Q: What surface of the target, a DUF4878 domain-containing protein from Fusobacterium, does this nanobody cover?

Target: MKKIFILMILGIFLTSCSNIGKREEITLKEKESLIVLIEDIKNNLQKGETELLEKTLIPSIRNNFAKDEIQNINFSKVNIFNSKPKFLGERATNIVGFNVQSSTIYYEVEYQLKNEEWKIVKFKERRR

Starting nanobody: EVQLVESGGGLVQAGGSLRLSCVASGIPILLHSMAWYRQPPGNERDWVATIVFIFIDYADSVKGRFTVSRDNAKNTLYLQMNSLEPEDTATYYCWDKANNIWGQGTLVTVSS

Here is the predicted structure of the unmutated complex.
């Protein structure tokens, strides 16, 4: 009874997802996966763990990533905050802010869904 | 009251190394866009490297030879210059883009 009900639900979702996945629109699950990824990156940074951020950056951005400099940052003293992503198909944008005392820096961040994974494809300092 | 003071310049033979320092006073620079520029004698000021929080980028002419680092406890930006060449001869400046403030510069002379 439970197994049959679960298979029916999965069958309905799979059919709907396959048709949507070939279009410029993405599923709610895919949108939610970006929100979760952003929170995981922030949480990992707070623990001094940069590997998820590095993996999420495309190579052109990752090559400029100052891995050794992150070791010198006490992220418990850095407030990290972000806006909700705005989605356009397989792309999304948000603003990510970093605050220390009276200083704040903002980044415009662009994300691209690639091979079922979100990647950061742009990381640009935003002028105030 | 905000100041940038470069030091560590001098005369060095080709193939040698120098480390430049840029001590910032008055504000923390951790989140600032900071840069190294250089001005060869009789030439315009050229971009060398930029540090923006956790990202660093280099001019092609210095990649692999120069390294930017920061000591946040000392509020100091460094430029480690290795495998120096005579064309690296210049006055080196640090720049705080957030405040549009330059240091006074430090002269590096590389002899052949």
């Amino acid at each position: 009874m439970k197994k049959i009900f679960i298979l029916m639900i999965l069958g309905i979702f799979l059919t709907s997802c396959s048709n949507i996945g070939k279009r410029e629109e993405i599923t709610l699950k895919e949108k939610e996966s970006l929100i979760v990824l952003i929170e995981d990156i922030k949480n990992n940074l707070q623990k001094g763990e940069t590997e998820l951020l590095e993996k999420t950056l495309i190579p052109s951005i990752r090559n400029n990533f100052a891995k050794d400099e992150i070791q010198n940052i006490n992220f418990s003293k850095v407030n990290i905050f972000n806006s909700k992503p705005k989605f356009l198909g397989e792309r999304a944008t948000n603003i990510v802010g970093f605050n220390v005392q009276s200083s704040t820096i903002y980044y415009e961040v662009e994300y691209q869904l690639k091979n079922e994974e979100w990647k950061i494809v742009k990381f640009k300092e935003r002028r105030r | 009251e905000v100041q940038l003071v470069e030091s560590g310049g001098g005369l060095v033979q080709a193939g040698g190394s120098l480390r430049l320092s840029c001590v910032a006073s008055g504000i923390p620079i951790l989140l600032h866009s900071m840069a190294w520029y250089r001005q060869p004698p009789g030439n315009e000021r050229d971009w060398v490297a930029t540090i923006v929080f956790i990202f660093i980028d280099y001019a092609d002419s210095v990649k692999g030879r120069f390294t930017v680092s920061r000591d946040n406890a000392k509020n100091t930006l460094y430029l480690q210059m290795n495998s120096l060449e005579p064309e690296d001869t210049a006055t080196y400046y640090c720049w705080d883009k957030a405040n549009n403030i330059w240091g006074q510069g430090t002269l590096v002379t590389v002899s052949s």

A: A largely hydrophobic patch where helices and loops meet a set of strands, contacted mainly by CDR1 and CDR2. Numbering is sequential along each chain, with no antibody scheme. All structures and binding effects here are computed estimates, not measurements.

Q: Is I54L, in CDR2, a neutral change for binding?

A: No, it's predicted to be beneficial. Leucine keeps isoleucine's contact with target I70 and the backbone hydrogen bond to A66, but leaves F65, while binder I51 loses target E69. Those losses don't explain the gain. I54L becomes the running best.

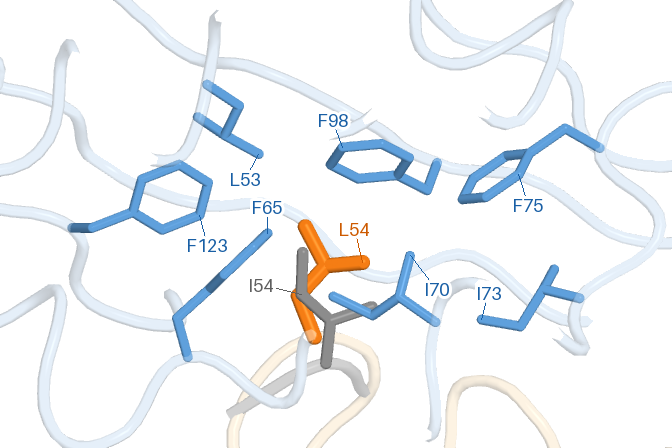
I54L near F65 and I70, with the old side chain gray, the new one orange and target residues blue. Each close-up shows one of several predicted models, with close polar atoms joined by dashes; the discussion ignores those that don't recur across predictions.

Q: Would A98N, in CDR3, help or hurt?

A: Neither, really, in the prediction. Neither alanine nor asparagine steadily touches the target, so the added amide has no partner there. A98 stays.

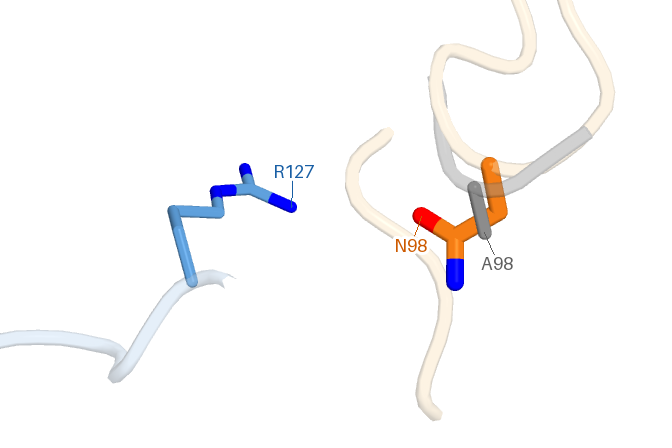
A98N beside target R127.

Q: Is L54M worth making?

A: Probably not; binding is predicted to fall. Methionine keeps target I70 and the A66 hydrogen bond, and adds L53, F65, F98 and F123. Ordering such a flexible chain may cost more than those contacts return. L54 stays.

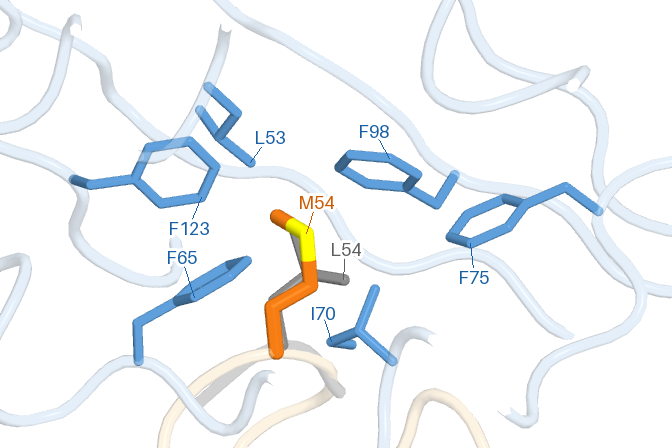
L54M among target L53, F65, I70, F98 and F123.

Q: Say whether I51V, in CDR2, raises binding.

A: It doesn't; it lowers predicted binding. Isoleucine grazes target E69, while the shorter valine makes no steady contact. Binder P28 gains target V100 and binder L54 gains F65, so the contacts give no clear cause. I51 stays.

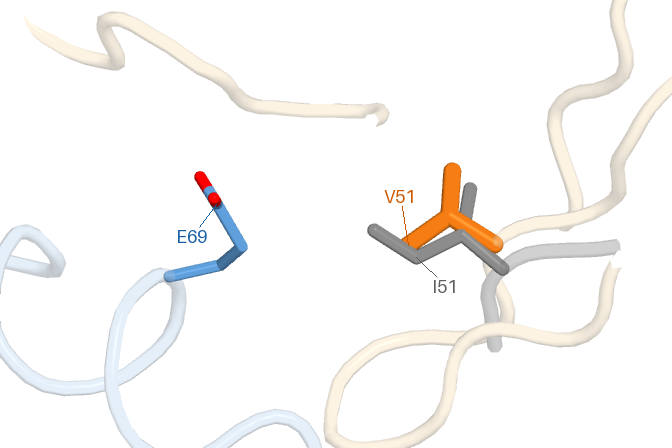
I51V beside target E69.

Q: Would swapping the running best for P28L/F53W be an improvement?

A: No, a large predicted setback. In CDR1, P28 brushes target Q101 and S103; in CDR2, F53 nestles against target I73, F75, F98 and Y107. The variant can't be placed reliably. Tryptophan may be too bulky, or the loop may need proline's rigidity. Both edits are dropped.

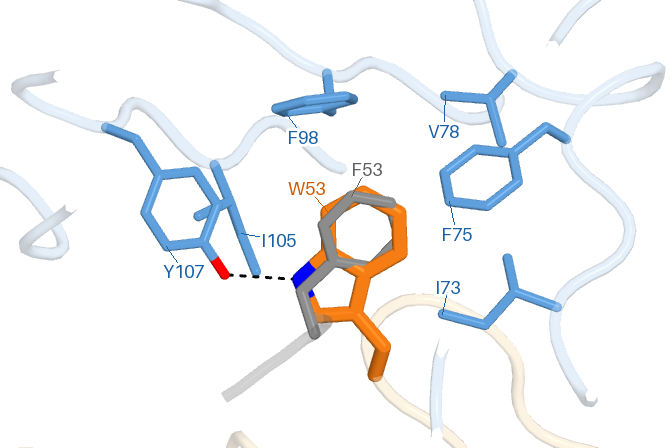
F53W among target I73, F75, F98 and Y107.

Q: Is binding worse or better with S33R, in CDR1?

A: Neither; it's predicted to be about unchanged. Serine only skims target E125. Arginine forms a salt bridge with it but approaches the like-charged R127. Binder I56 gains target F65, while CDR2 loses the A66 hydrogen bond and F55's contacts with target I61 and N64. These effects plausibly cancel, and S33 stays.

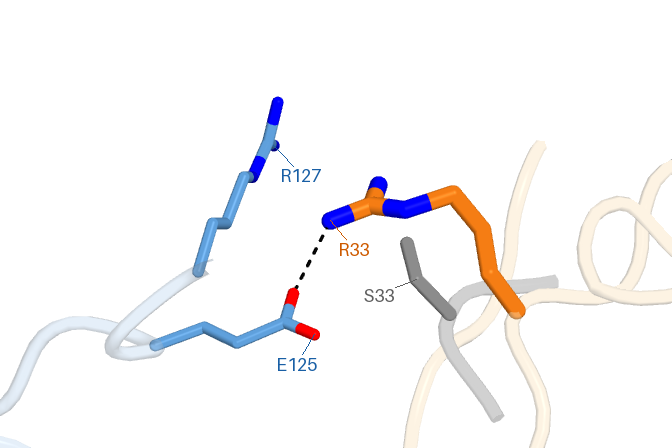
S33R near target E125 and R127.

Q: Is P28L/F55Y neutral?

A: No, it's predicted to be very detrimental. F55, in CDR2, lies against target I61, N64, F65 and F123, and the variant has no dependable binding position. A hydroxyl may not suit that mostly oily site, but P28L, shared with the earlier pair, could be responsible. Neither edit is kept.

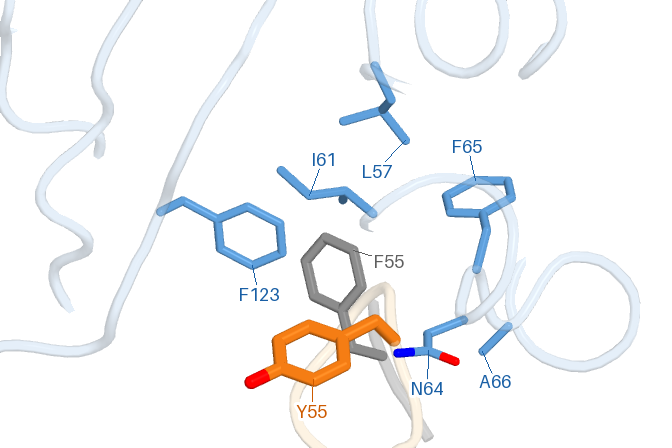
F55Y among target I61, N64, F65 and F123.

Q: Would L54S help or hurt?

A: Hurt, badly, according to the prediction. Leucine rests against target I70, and with serine no trustworthy arrangement emerges. A small polar group presumably can't fill this hydrophobic site. L54 stays.

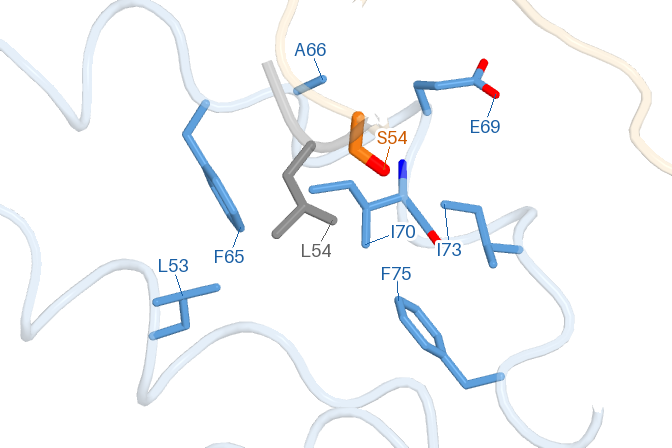
L54S laid onto the earlier design's pose, near target F65, A66 and I70.

Q: What about I56G/D57S, both in CDR2? Worth it?

A: Probably not; predicted binding falls steeply. I56 touches target A66 and makes a backbone hydrogen bond to N64, which D57 grazes. The variant's placement is uncertain. Glycine may remove packing and loosen the backbone, though serine's share can't be separated. Both are dropped.

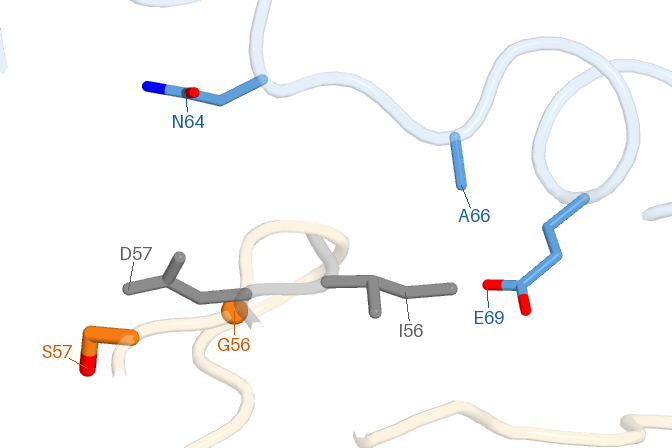
I56G/D57S near target N64, A66 and E69.

Q: Say whether D57Y raises binding.

A: It does, in the prediction. Where aspartate just reaches target N64, tyrosine lies against it. Binder L54 also gains target F123 and a backbone hydrogen bond to Y107. The broad ring may help seat the whole loop. The running best is now I54L/D57Y.

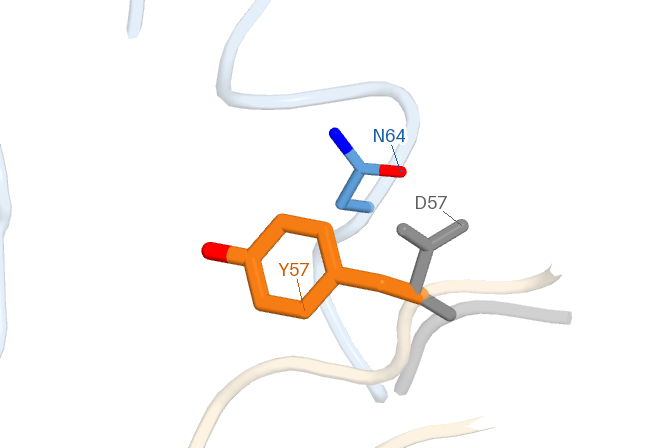
D57Y beside target N64.

Q: Would the L30I variant, in CDR1, improve on that?

A: No, a major predicted setback. Isoleucine keeps leucine's contact with target I73 and adds V100. Neighbouring L31, however, loses target N99, V100 and S103, gaining F75 and a backbone hydrogen bond to Y107. Branching next to the backbone seems to displace that neighbour. The running best stands.

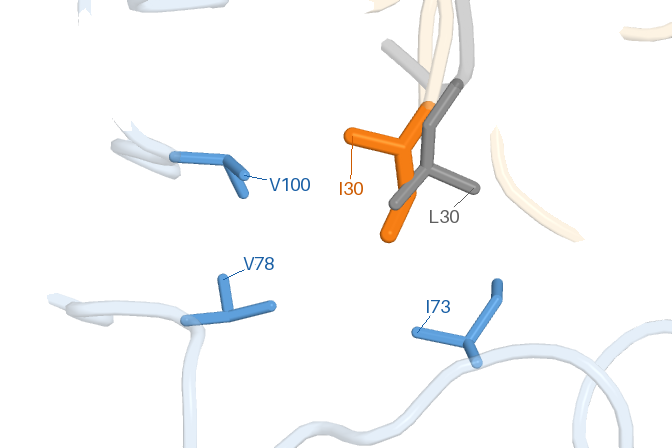
L30I near target I73, V78 and V100.

Q: Is binding worse or better with L31I?

A: Worse, as modelled. Isoleucine keeps target F98, N99, V100, S103 and I105, loses T104 and adds a backbone hydrogen bond to Y107. Binder P28 and H32 gain strand contacts, but V52 loses target E125 and its own Y107 hydrogen bond, and F53 loses target I73. CDR1 may be gaining at CDR2's expense. The running best stands.

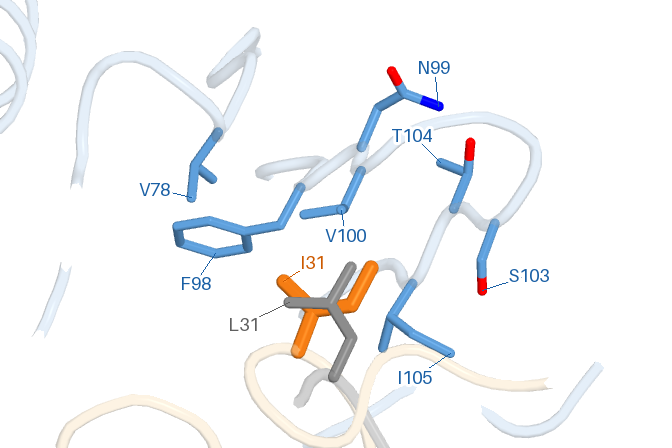
L31I against target F98, V100, S103 and I105.

Q: Is L54F neutral?

A: No, it's predicted to be strongly detrimental. Phenylalanine keeps target I70 and the A66 hydrogen bond, but trades F98, Y107 and F123 for L53, F65 and F75. Binder L54 and V52 both bond to target Y107 beforehand, and those hydrogen bonds vanish. The rigid ring probably unseats the loop. L54 stays.

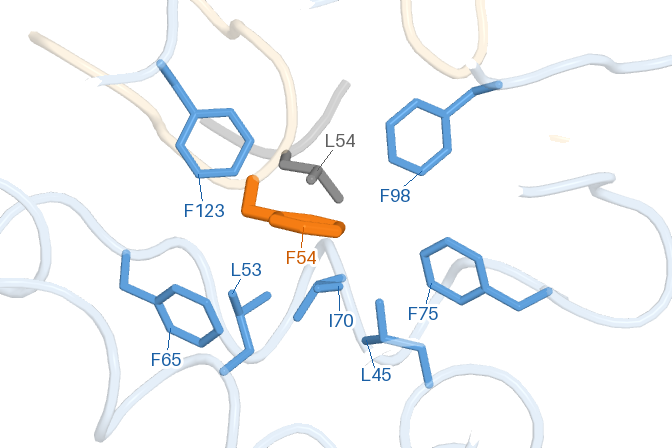
L54F among target L53, F65, I70 and F75.

Q: Would Y57L help or hurt?

A: Hurt; a large loss is expected. Leucine makes only glancing contact with target N64, and binder L54 loses the F123 contact and Y107 hydrogen bond that arrive with tyrosine. Hydrophobicity alone seems insufficient here. Y57 stays.

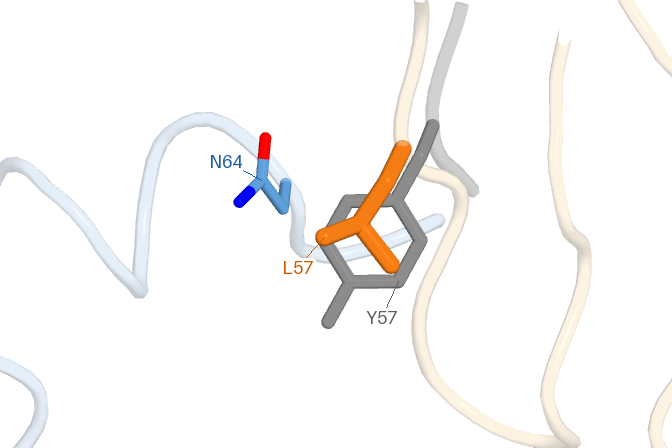
Y57L beside target N64.

Q: Is L30I/L31I worth trying?

A: Probably, yes. A large gain in binding is predicted, although each edit alone is unfavorable. The binder shifts: residue 30 moves from target I73 to F75 and V78, and residue 31 gives up T104 for V78 while keeping its other strand contacts. As with L31I alone, binder P28 gains target V100 and S103, H32 hydrogen-bonds to S103, and CDR2 sheds some contacts. The pair's shared hold on V78 is new, suggesting that the isoleucines fit as a unit. Both join the running best.

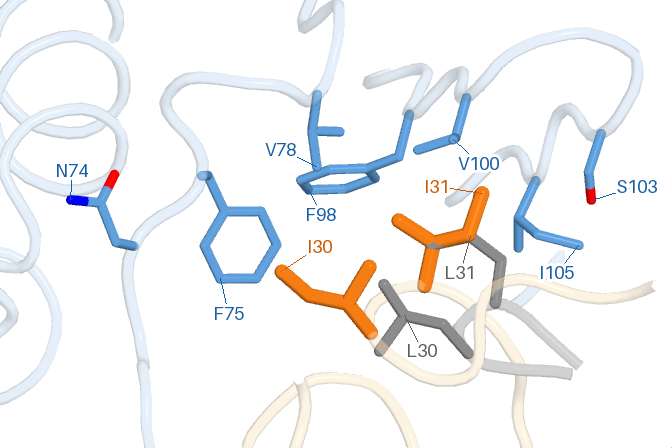
L30I/L31I near target F75, V78, F98 and V100.

Q: Say whether F53I raises binding.

A: It doesn't; predicted binding drops sharply. Isoleucine keeps target F75 and F98 and gains Y107, but loses L53 and F123, which binder L54 picks up. Binder I30 slips off target F75 and V78. The ring probably anchors the arrangement of both loops. F53 stays.

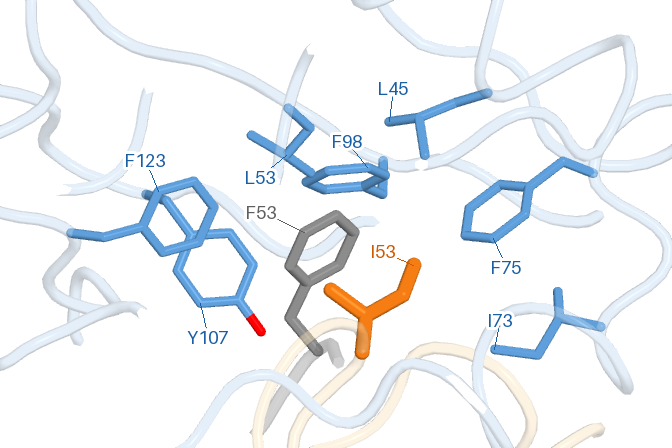
F53I among target L53, F75, F98, Y107 and F123.

Q: Would swapping the running best for A98L be an improvement?

A: No, a large predicted setback. Alanine brushes target I105 and R128, while leucine finds no steady contact. Binder I30 returns from target F75 to I73, and both CDR1 isoleucines lose V78. Leucine may disturb the shifted fit indirectly; asparagine's neutral result predates that shift. A98 stays.

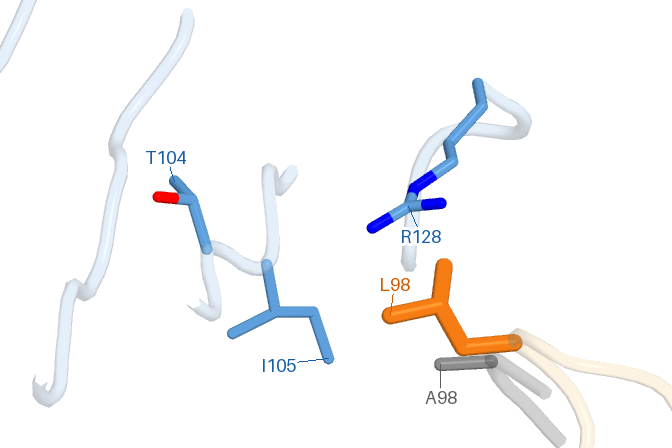
A98L near target T104, I105 and R128.

Q: Which design is best overall?

A: L30I/L31I/I54L/D57Y, with a confidently modelled interface and far better predicted binding than the start.

Final nanobody: EVQLVESGGGLVQAGGSLRLSCVASGIPIIIHSMAWYRQPPGNERDWVATIVFLFIYYADSVKGRFTVSRDNAKNTLYLQMNSLEPEDTATYYCWDKANNIWGQGTLVTVSS

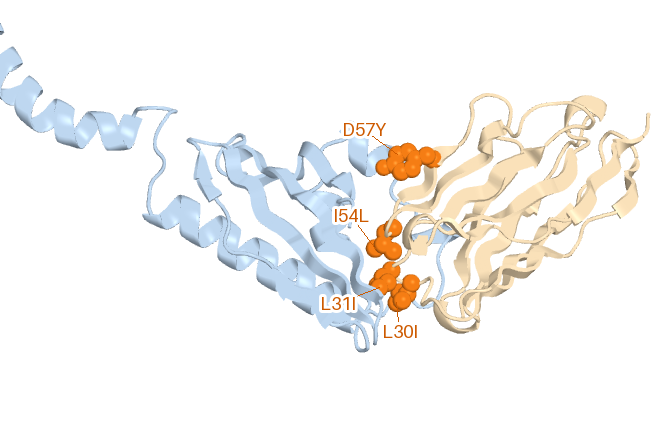
The final complex, target pale blue and binder pale orange, with side chains that differ from the start as orange spheres.

Q: What does this target want from a binder?

A: The predictions favor closely fitted hydrophobic side chains. In CDR2, that means phenylalanine at 53 against target L53, F75, F98 and F123, leucine at 54 beside target I70, and tyrosine at 57 against target N64. Binder F55 and I56 add packing, though neither is tested alone, and the backbone at 54 and 56 hydrogen-bonds to target A66 and N64. In CDR1, paired isoleucines at 30 and 31 cover target F75, V78 and the strand around V100. Polar contacts line the edge, including binder S33 and K97 with target E125, and framework residues 70 to 72 with target E69, Q71 and N72.

The predictions disfavor either CDR1 isoleucine alone, valine at 51, isoleucine at 53, serine, methionine or phenylalanine at 54, and leucine at 57 or 98. Extra contacts or a new salt bridge don't guarantee a predicted gain; each side chain has to leave its neighbours well seated.